Q: A tryptophan sits on a helix of this bacterial DUF2488 domain-containing protein, one turn from an arginine, and an antibody Fv is modelled against that site.

The target: MTTYHYVLASQKFLLEEEPFQEVLEERYRYYKEHNQEIDFWLVKQPAFLEAPSLQSVKEKCPQPAVAVISTNVNFINWLKLRLEYVLTGSFDAPSEEISDPLASLESVNSDQ

The starting Fv: VH: QITLKESGPTLVKPTQTLTLTCTFSGFSLSANGVGVSWIRQPPGKALEWLASIDWRDRKDYNPSLKSRLTVTKDTSKNQVVLTMTNMDPVDTATYYCARVDKFILDYWGQGTLVTVSS VL: DIQMTQSPSSLSTSVGDRVTITCRASQDIEFHLAWYQQKPGKAPKLLIYDAYTLYSGVASRFSGSGSGTDFTFTISSLQPEDVATYFCQQNYNRHYTFGQGTKLEIK

Predicted structure:
Amino acid sequence: MTTYHYVLASQKFLLEEEPFQEVLEERYRYYKEHNQEIDFWLVKQPAFLEAPSLQSVKEKCPQPAVAVISTNVNFINWLKLRLEYVLTGSFDAPSEEISDPLASLESVNSDQ
Amino acid sequence: QITLKESGPTLVKPTQTLTLTCTFSGFSLSANGVGVSWIRQPPGKALEWLASIDWRDRKDYNPSLKSRLTVTKDTSKNQVVLTMTNMDPVDTATYYCARVDKFILDYWGQGTLVTVSS
Amino acid sequence: DIQMTQSPSSLSTSVGDRVTITCRASQDIEFHLAWYQQKPGKAPKLLIYDAYTLYSGVASRFSGSGSGTDFTFTISSLQPEDVATYFCQQNYNRHYTFGQGTKLEIK
């Protein structure tokens, strides 16, 4: 069981209106160049929001949602400070309510 | 070519309000991720960030000075305006405006020295 | 506020020498640190961002490293045009703070 931290917003806000993907690409490059394991993930329509304990969080987020999920709380705090108008929180997984912290509800898979 | 230039009074009396204008070219405040910050530097001392405004009209202020500062923009004129109330001799500094691109201060104006004295 | 402390406050070395300047943050800022060069009477010029990334057009003799609270700026071989004051700056949050500067001179 691991604690995961998240930033949650609509896909329109995070993926279309903010230059956010460039920010994530820069962080990914830094990790690779410094041999750090990836500890953050972008998940469209995150399944963890279906947990009964997170219903109030789900209701506050315009749909379709996207999350940045991480085990690094400092990164999530940094994102909160930069993005200002996002929801943040945490959850433990695997748990009875959340078996896969990184699962997406999108039905389309590439050729598989 | 990206440029920024500060304009406004160079001498201000204590208690007066300072208004500085940053006029820039080569970029637009309508571009995603772009903003303008105001930074000052007292003679021989460290840089101090004052305020920022971005493409979404989001404003941030140095908490120690927030009650004295107002930042606004006019995107069509490529201008950002800083207002600082109740000036004091300790506010004597060179005032810079700088472009923010994804939270990095990459282009700076030449600065304008503002002296506060009676 | 995140306090940024530089060391040394001044430095005098010879052309061709390796120069090292350090910056310490009062809290963990990950890699969200920039380095600036400021010549007398001029505005700061961005050299390095994200702790290690050279800004466009900056000479390769400049480099940065570190993460968390301890950061290092290096000039691999000092040139006469590198005489300036150097500042670190955190952009971990939107309330930027700067180091007090390191004045670099040539013997």
């Amino acid at each position: 069981m691991t604690t995961y931290h998240y930033v949650l917003a609509s896909q329109k806000f995070l993926l279309e209106e903010e230059p956010f993907q460039e920010v994530l690409e820069e962080r990914y490059r830094y990790y690779k160049e410094h041999n750090q394991e990836i500890d953050f993930w972008l998940v469209k329509q995150p399944a963890f929001l279906e947990a009964p304990s997170l219903q109030s969080v789900k209701e506050k987020c315009p749909q379709p949602a996207v999350a940045v999920i991480s085990t690094n709380v400092n990164f999530i705090n940094w994102l909160k400070l930069r993005l200002e108008y996002v929801l943040t929180g945490s959850f433990d997984a695997p748990s009875e309510e959340i078996s896969d912290p990184l699962a997406s509800l999108e039905s389309v898979n590439s050729d598989q | 070519q990206i440029t920024l230039k500060e304009s406004g009074p160079t001498l201000v009396k204590p208690t007066q309000t300072l208004t500085l204008t940053c006029t820039f070219s080569g970029f637009s405040l309508s571009a995603n991720g772009v903003g303008v910050s105001w930074i000052r530097q007292p003679p021989g001392k460290a840089l101090e960030w004052l305020a920022s405004i971005d493409w979404r009209d989001r404003k941030d202020y140095n908490p120690s000075l927030k009650s004295r500062l107002t930042v606004t923009k006019d995107t069509s004129k490529n201008q950002v305006v800083l207002t600082m109330t109740n000036m004091d001799p300790v506010d004597t500094a060179t005032y810079y405006c700088a472009r923010v691109d994804k939270f990095i201060l990459d282009y700076w104006g030449q600065g304008t020295l503002v002296t506060v004295s009676s | 506020d995140i306090q940024m402390t530089q060391s040394p406050s001044s430095l005098s070395t010879s052309v061709g020498d390796r120069v090292t300047i350090t910056c310490r943050a009062s809290q963990d800022i990950e890699f969200h640190l920039a380095w600036y060069q400021q010549k007398p009477g001029k505005a700061p010029k961005l050299l390095i961002y994200d702790a290690y990334t050279l800004y466009s057009g900056v000479a390769s003799r400049f480099s940065g490293s570190g993460s968390g609270t301890d950061f290092t700026f290096t000039i691999s071989s000092l040139q006469p045009e590198d005489v300036a004051t150097y500042f670190c700056q955190q952009n971990y949050n939107r309330h930027y703070t700067f180091g007090q500067g390191t004045k670099l001179e040539i013997k």

How should I read the variants?

A: The structures and every shift in binding come from computation, not measurement. H: and L: mark the antibody's heavy and light chains, each numbered sequentially, and target residues have no prefix. Each variant is compared with the current lead, initially the starting Fv.

Q: In CDR-H2, H:Arg58 forms a salt bridge with Glu84 and hydrogen-bonds to the Arg82 backbone. What does H:arginine 58 to aspartate do to predicted binding?

A: Decline. The aspartate cannot be placed reliably, but reversing the charge beside Glu84 probably turns attraction into repulsion.

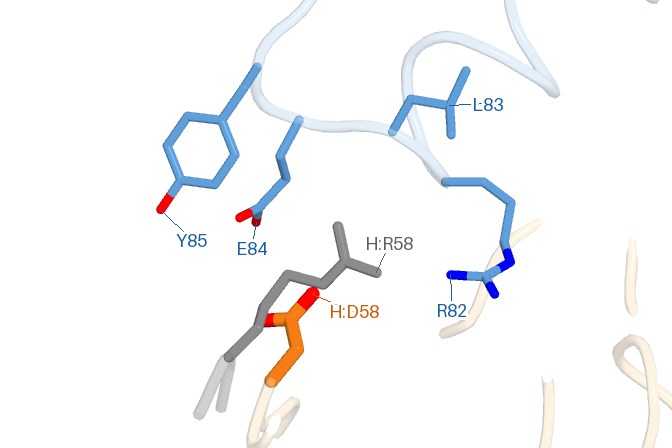
H:arginine 58 (gray) to aspartate (orange), with target residues Arg82 through Tyr85 in blue. Throughout, dashed lines are the polar contacts of just the one model drawn; only those that persist from model to model count as bonds in the text.

Q: In CDR-L3, L:Tyr92 lies against Trp78 and Leu81, with hydrogen bonds to Trp78 and the Asn74 backbone. Would L:tyrosine 92 to isoleucine be worth keeping?

A: No, predicted binding declines. The new contacts are uncertain, though a short, branched side chain may cover Trp78 less well than a ring.

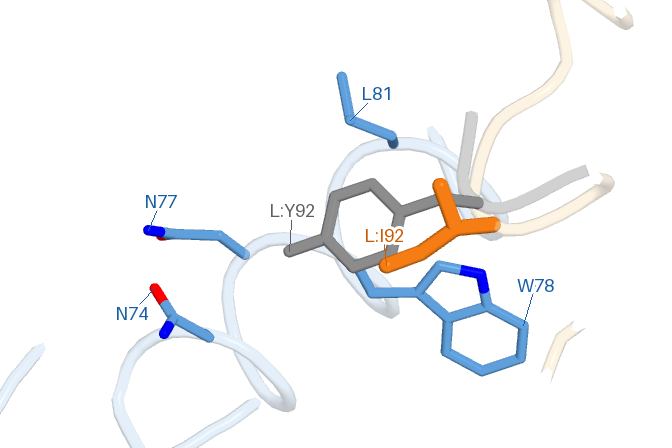
L:tyrosine 92 to isoleucine, near Asn74, Trp78 and Leu81.

Q: At the same spot, does L:tyrosine 92 to phenylalanine leave binding intact?

A: No, it is predicted to impair binding. Only the hydroxyl is removed, which suggests a useful polar contact in this setting, but the modelled geometry is too doubtful to confirm that.

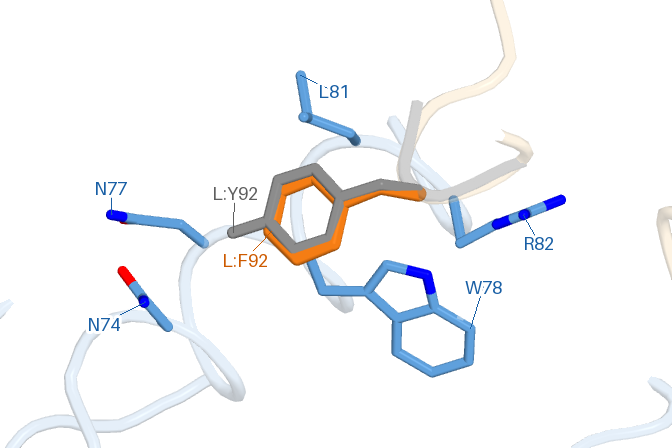
L:tyrosine 92 to phenylalanine, beside Asn74, Asn77 and Trp78.

Q: H:Phe103, in CDR-H3, rests against Arg82. What is the prediction for H:phenylalanine 103 to lysine?

A: Decline. No dependable arrangement emerges. An aromatic face suits arginine's flat, positively charged end, whereas lysine would likely repel it.

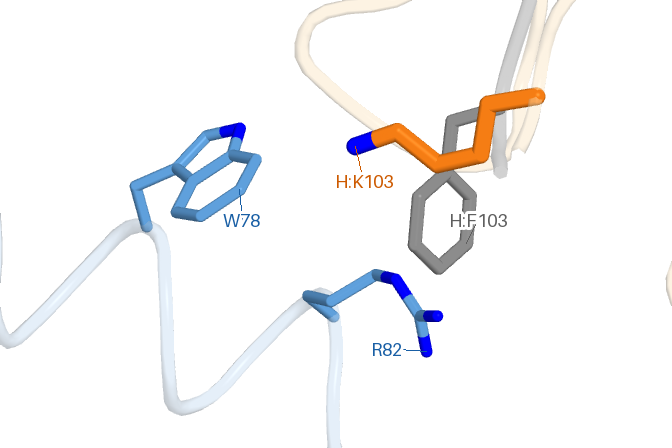
H:phenylalanine 103 to lysine, with Trp78 and Arg82.

Q: H:Gly33, in CDR-H1, only grazes Pro19. If H:glycine 33 to leucine were adopted, would it be worth keeping?

A: Yes, predicted binding improves greatly, and this becomes the current lead. Leucine nestles against Pro19, Glu22 and Val23. H:Asn32 also gains contact with Pro19, and H:Phe103 with Val23 and Trp78, while other heavy-chain contacts to Glu17, Glu18 and Glu22 are lost. The likely benefit is burying a nonpolar patch that glycine leaves open.

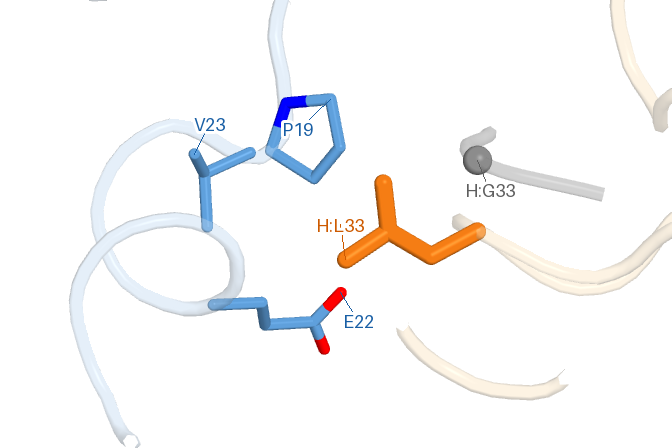
H:glycine 33 to leucine, with Pro19, Glu22 and Val23.

Q: H:Phe103 now touches Val23, Trp78 and Arg82. Does H:phenylalanine 103 to glutamine leave binding intact?

A: No, computed binding suffers badly. Where glutamine would sit is unclear, but a flexible amide seems a poor substitute for a ring among those side chains.

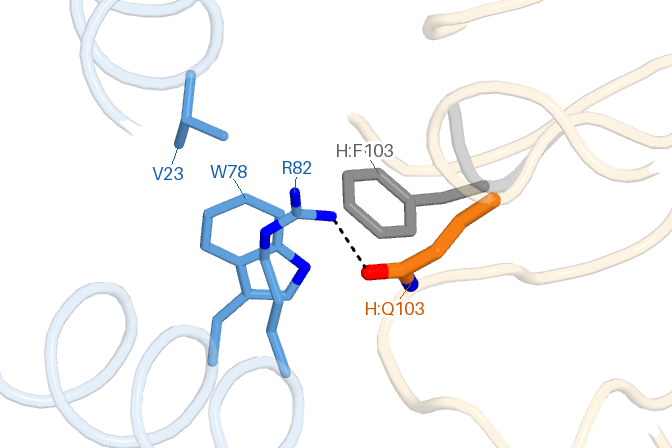
H:phenylalanine 103 to glutamine, among Val23, Trp78 and Arg82.

Q: In CDR-L2, L:Tyr52 lies along Tyr30, Glu33 and His34, hydrogen-bonding to Glu33. Describe the effect of L:tyrosine 52 to aspartate.

A: Improvement, by prediction, so it joins H:Leu33 in the current lead. Aspartate hydrogen-bonds to His34. Elsewhere, L:His32 gains a hydrogen bond to Trp78 and L:Thr53 meets Arg29, while H:Phe103 leaves Val23. A smaller polar residue may let the loop settle more closely against this helix.

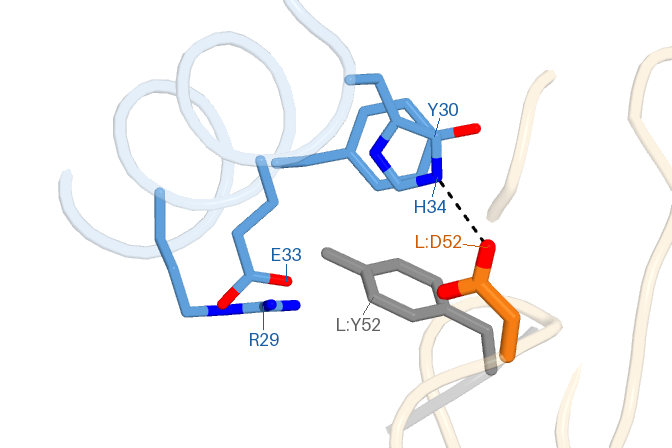
L:tyrosine 52 to aspartate, alongside Arg29, Tyr30, Glu33 and His34.

Q: That leaves H:Phe103 against Trp78 and Arg82. Would H:phenylalanine 103 to tyrosine be worth adopting?

A: No, predicted binding falls sharply. Tyrosine keeps both partners, but H:Leu33 loses Glu22 and Val23, and H:Lys102 loses a salt bridge with Glu25. Accommodating the hydroxyl may shift the neighbouring loops in this lead.

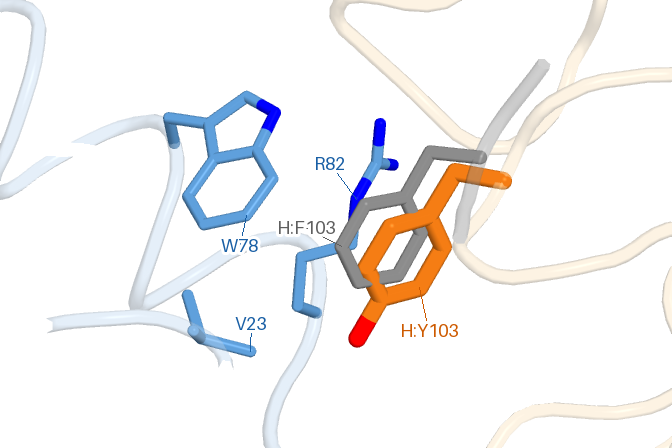
H:phenylalanine 103 to tyrosine, with Val23, Trp78 and Arg82.

Q: L:Asn93, in CDR-L3, only brushes Leu81 and Arg82. Does L:asparagine 93 to glycine leave binding intact?

A: Yes, and it improves predicted binding, so the current lead takes it on. Glycine itself makes just as little contact, but L:Tyr92 gains a hydrogen bond to the Trp78 backbone and L:Arg94 reaches Leu81. Glycine's backbone freedom probably helps its neighbours fit.

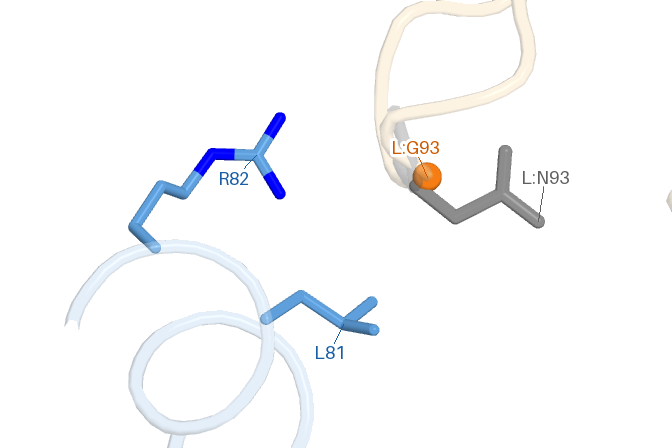
L:asparagine 93 to glycine, near Leu81 and Arg82.

Q: With L:Gly93 in place, H:Phe103 still meets Trp78 and Arg82. What effect does H:phenylalanine 103 to tyrosine have now?

A: None, to a close approximation, in the prediction, and phenylalanine stays. The ring keeps its partners, H:Arg58 gains a salt bridge with Glu84, and L:His32 loses its hydrogen bond to Trp78. H:Leu33 holds its contacts this time, so the hydroxyl's cost seems to depend on the surrounding loops.

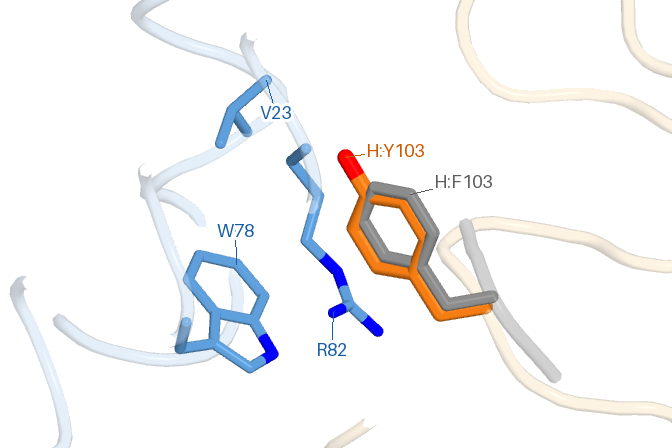
H:phenylalanine 103 to tyrosine, beside Val23, Trp78 and Arg82.

Q: In the current lead, H:Arg58 touches Glu84 and hydrogen-bonds to the Leu81 backbone. Is H:arginine 58 to tryptophan worth keeping?

A: Not especially; predicted binding barely changes, and arginine remains. Tryptophan spreads over Arg82, Leu83 and Glu84, while H:Arg56 gains a hydrogen bond to the Arg82 backbone. Broader packing may roughly repay the lost polar contact.

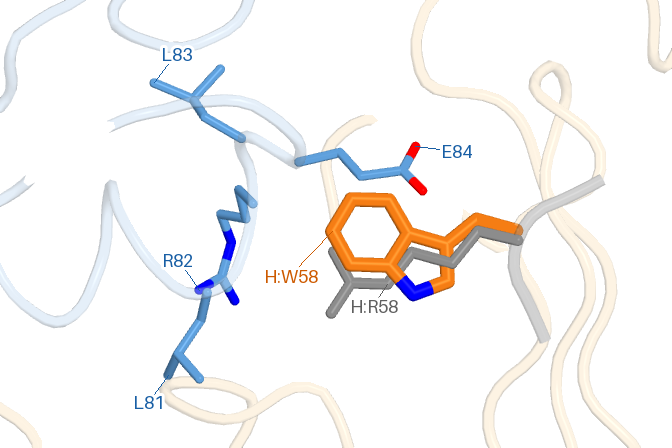
H:arginine 58 to tryptophan, along Leu81 through Glu84.

Q: L:Gly93 hardly reaches Leu81 and Arg82. Does L:glycine 93 to arginine leave binding intact?

A: No, modelled binding is severely impaired. Arginine adds no real contact of its own. The L:Tyr92 and L:Arg94 contacts that came with glycine disappear, as does the salt bridge from H:Lys102 to Glu25, although H:Arg58 gains one with Glu84. Lost flexibility and a positive charge near Arg82 could both contribute.

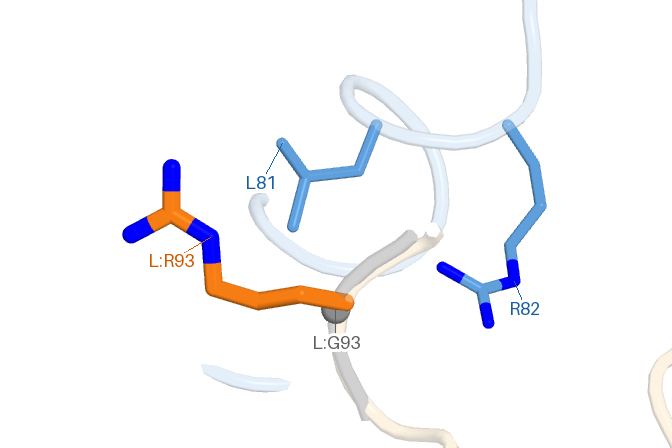
L:glycine 93 to arginine, beside Leu81 and Arg82.

Q: L:Tyr92 now rests on Asn74 and Trp78 and hydrogen-bonds to their backbones and to Asn77, while its own backbone bonds to Arg82. What effect does L:tyrosine 92 to phenylalanine have here?

A: None worth noting is predicted, so tyrosine stays. Phenylalanine lies against Asn74, Asn77 and Trp78, keeping only the hydrogen bond to Arg82. Ring packing may compensate better beside glycine than in the starting Fv, though other positions have changed too.

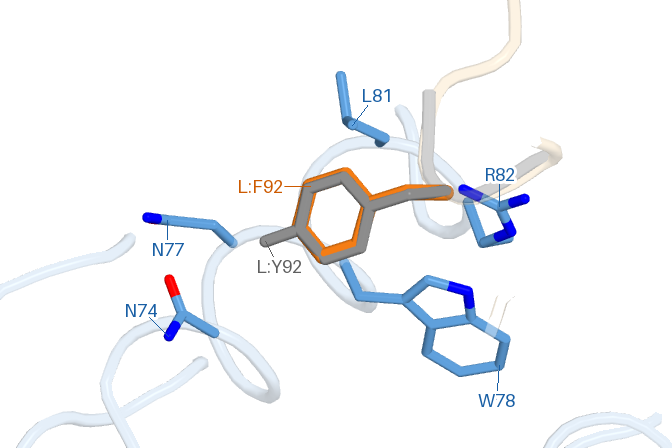
L:tyrosine 92 to phenylalanine, with Asn74, Asn77, Trp78 and Arg82.

Q: L:Asp28, in CDR-L1, touches and hydrogen-bonds to Asn74. Would L:aspartate 28 to serine be worth adopting?

A: Not especially; computed binding is much the same, and the current lead stands. Serine scarcely reaches Asn74. H:Arg58 gains the Glu84 salt bridge and L:His32 loses its hydrogen bond to Trp78. The aspartate's bond may be worth little, or these shifts may cancel.

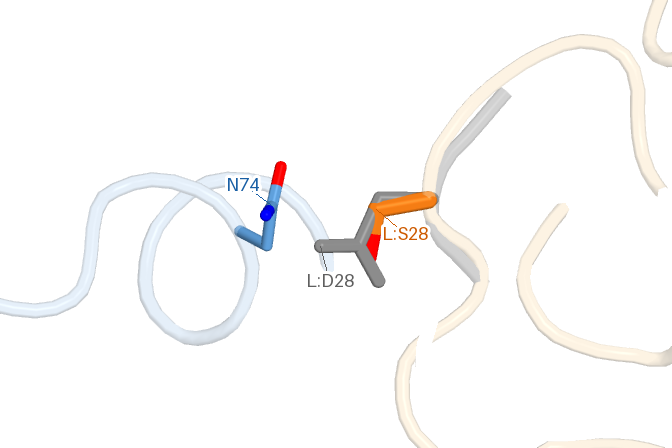
L:aspartate 28 to serine, next to Asn74.

Q: H:Trp55, in CDR-H2, leans on Pro19. Does H:tryptophan 55 to methionine leave binding intact?

A: No, binding is expected to weaken. Methionine finds no lasting contact with the target, and the hydrogen bond from L:His32 to Trp78 is lost. Proline often stacks well on a broad aromatic face, which a slender, flexible chain probably cannot imitate.

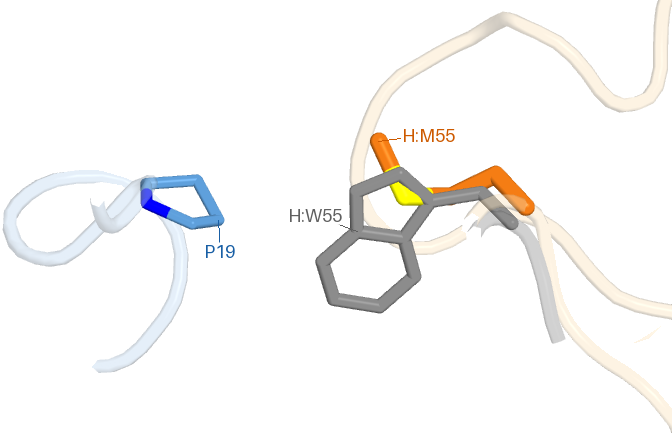
H:tryptophan 55 to methionine, next to Pro19.

Q: L:Tyr92 still engages Asn74, Asn77, Trp78 and Arg82. Which word describes the effect of L:tyrosine 92 to aspartate?

A: Decline, and the predicted drop is large. Aspartate retains only the backbone hydrogen bond to Arg82. L:Gly93 gains a similar bond, but L:Asp28 no longer nestles against Asn74. Together with the isoleucine result, this suggests that the ring is the main requirement here.

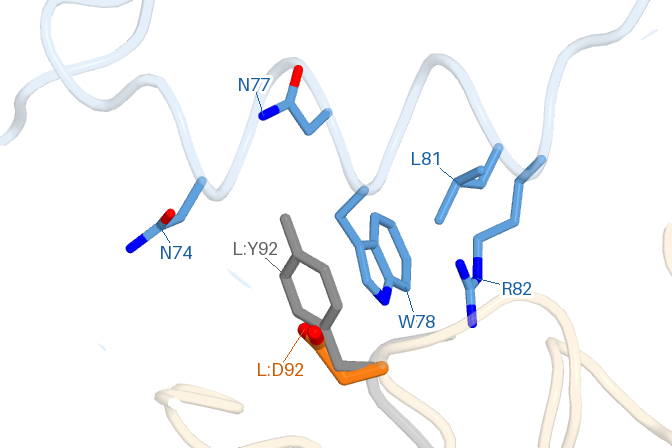
L:tyrosine 92 to aspartate, near Asn74, Asn77, Trp78 and Arg82.

Q: Which variant ranks highest overall?

A: The one combining H:glycine 33 to leucine, L:tyrosine 52 to aspartate and L:asparagine 93 to glycine. It is predicted to bind far better than the starting Fv, and its interface is modelled with confidence.

Its sequence: VH: QITLKESGPTLVKPTQTLTLTCTFSGFSLSANLVGVSWIRQPPGKALEWLASIDWRDRKDYNPSLKSRLTVTKDTSKNQVVLTMTNMDPVDTATYYCARVDKFILDYWGQGTLVTVSS VL: DIQMTQSPSSLSTSVGDRVTITCRASQDIEFHLAWYQQKPGKAPKLLIYDADTLYSGVASRFSGSGSGTDFTFTISSLQPEDVATYFCQQNYGRHYTFGQGTKLEIK

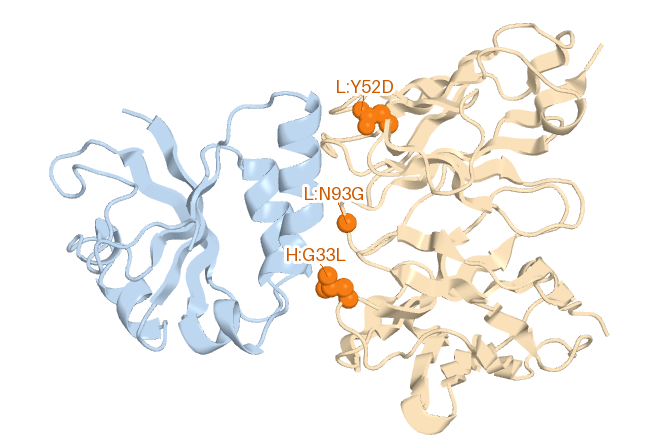
The whole final complex, with the target pale blue, the binder pale orange and the side chains that differ from the start as orange spheres.

Q: What does this target want from a binder?

A: The predictions favor aromatic rings around Trp78 and Arg82, supplied by H:Phe103 and L:Tyr92. Exchanging phenylalanine and tyrosine at either position is tolerated in the top variant but costly in an earlier setting. Around Pro19 they favor nonpolar cover, with H:Trp55 against the proline and H:Leu33 extending to Val23.

Small residues suit other places: L:Asp52 offers His34 a polar partner, and L:Gly93 appears to let its neighbours fit. There is more latitude at H:Arg58, which accepts tryptophan, and at L:Asp28, which accepts serine. The modelled interface also has salt bridges from H:Arg56 to Glu18, H:Lys102 to Glu25, L:Glu30 to Arg27 and L:Asp50 to Arg29, though no variant tests those positions directly.

The predictions argue against replacing H:Phe103, L:Tyr92 or H:Trp55 with a nonaromatic side chain, putting an acid in place of H:Arg58 beside Glu84, or putting a bulky positive residue in place of L:Gly93 beside Arg82.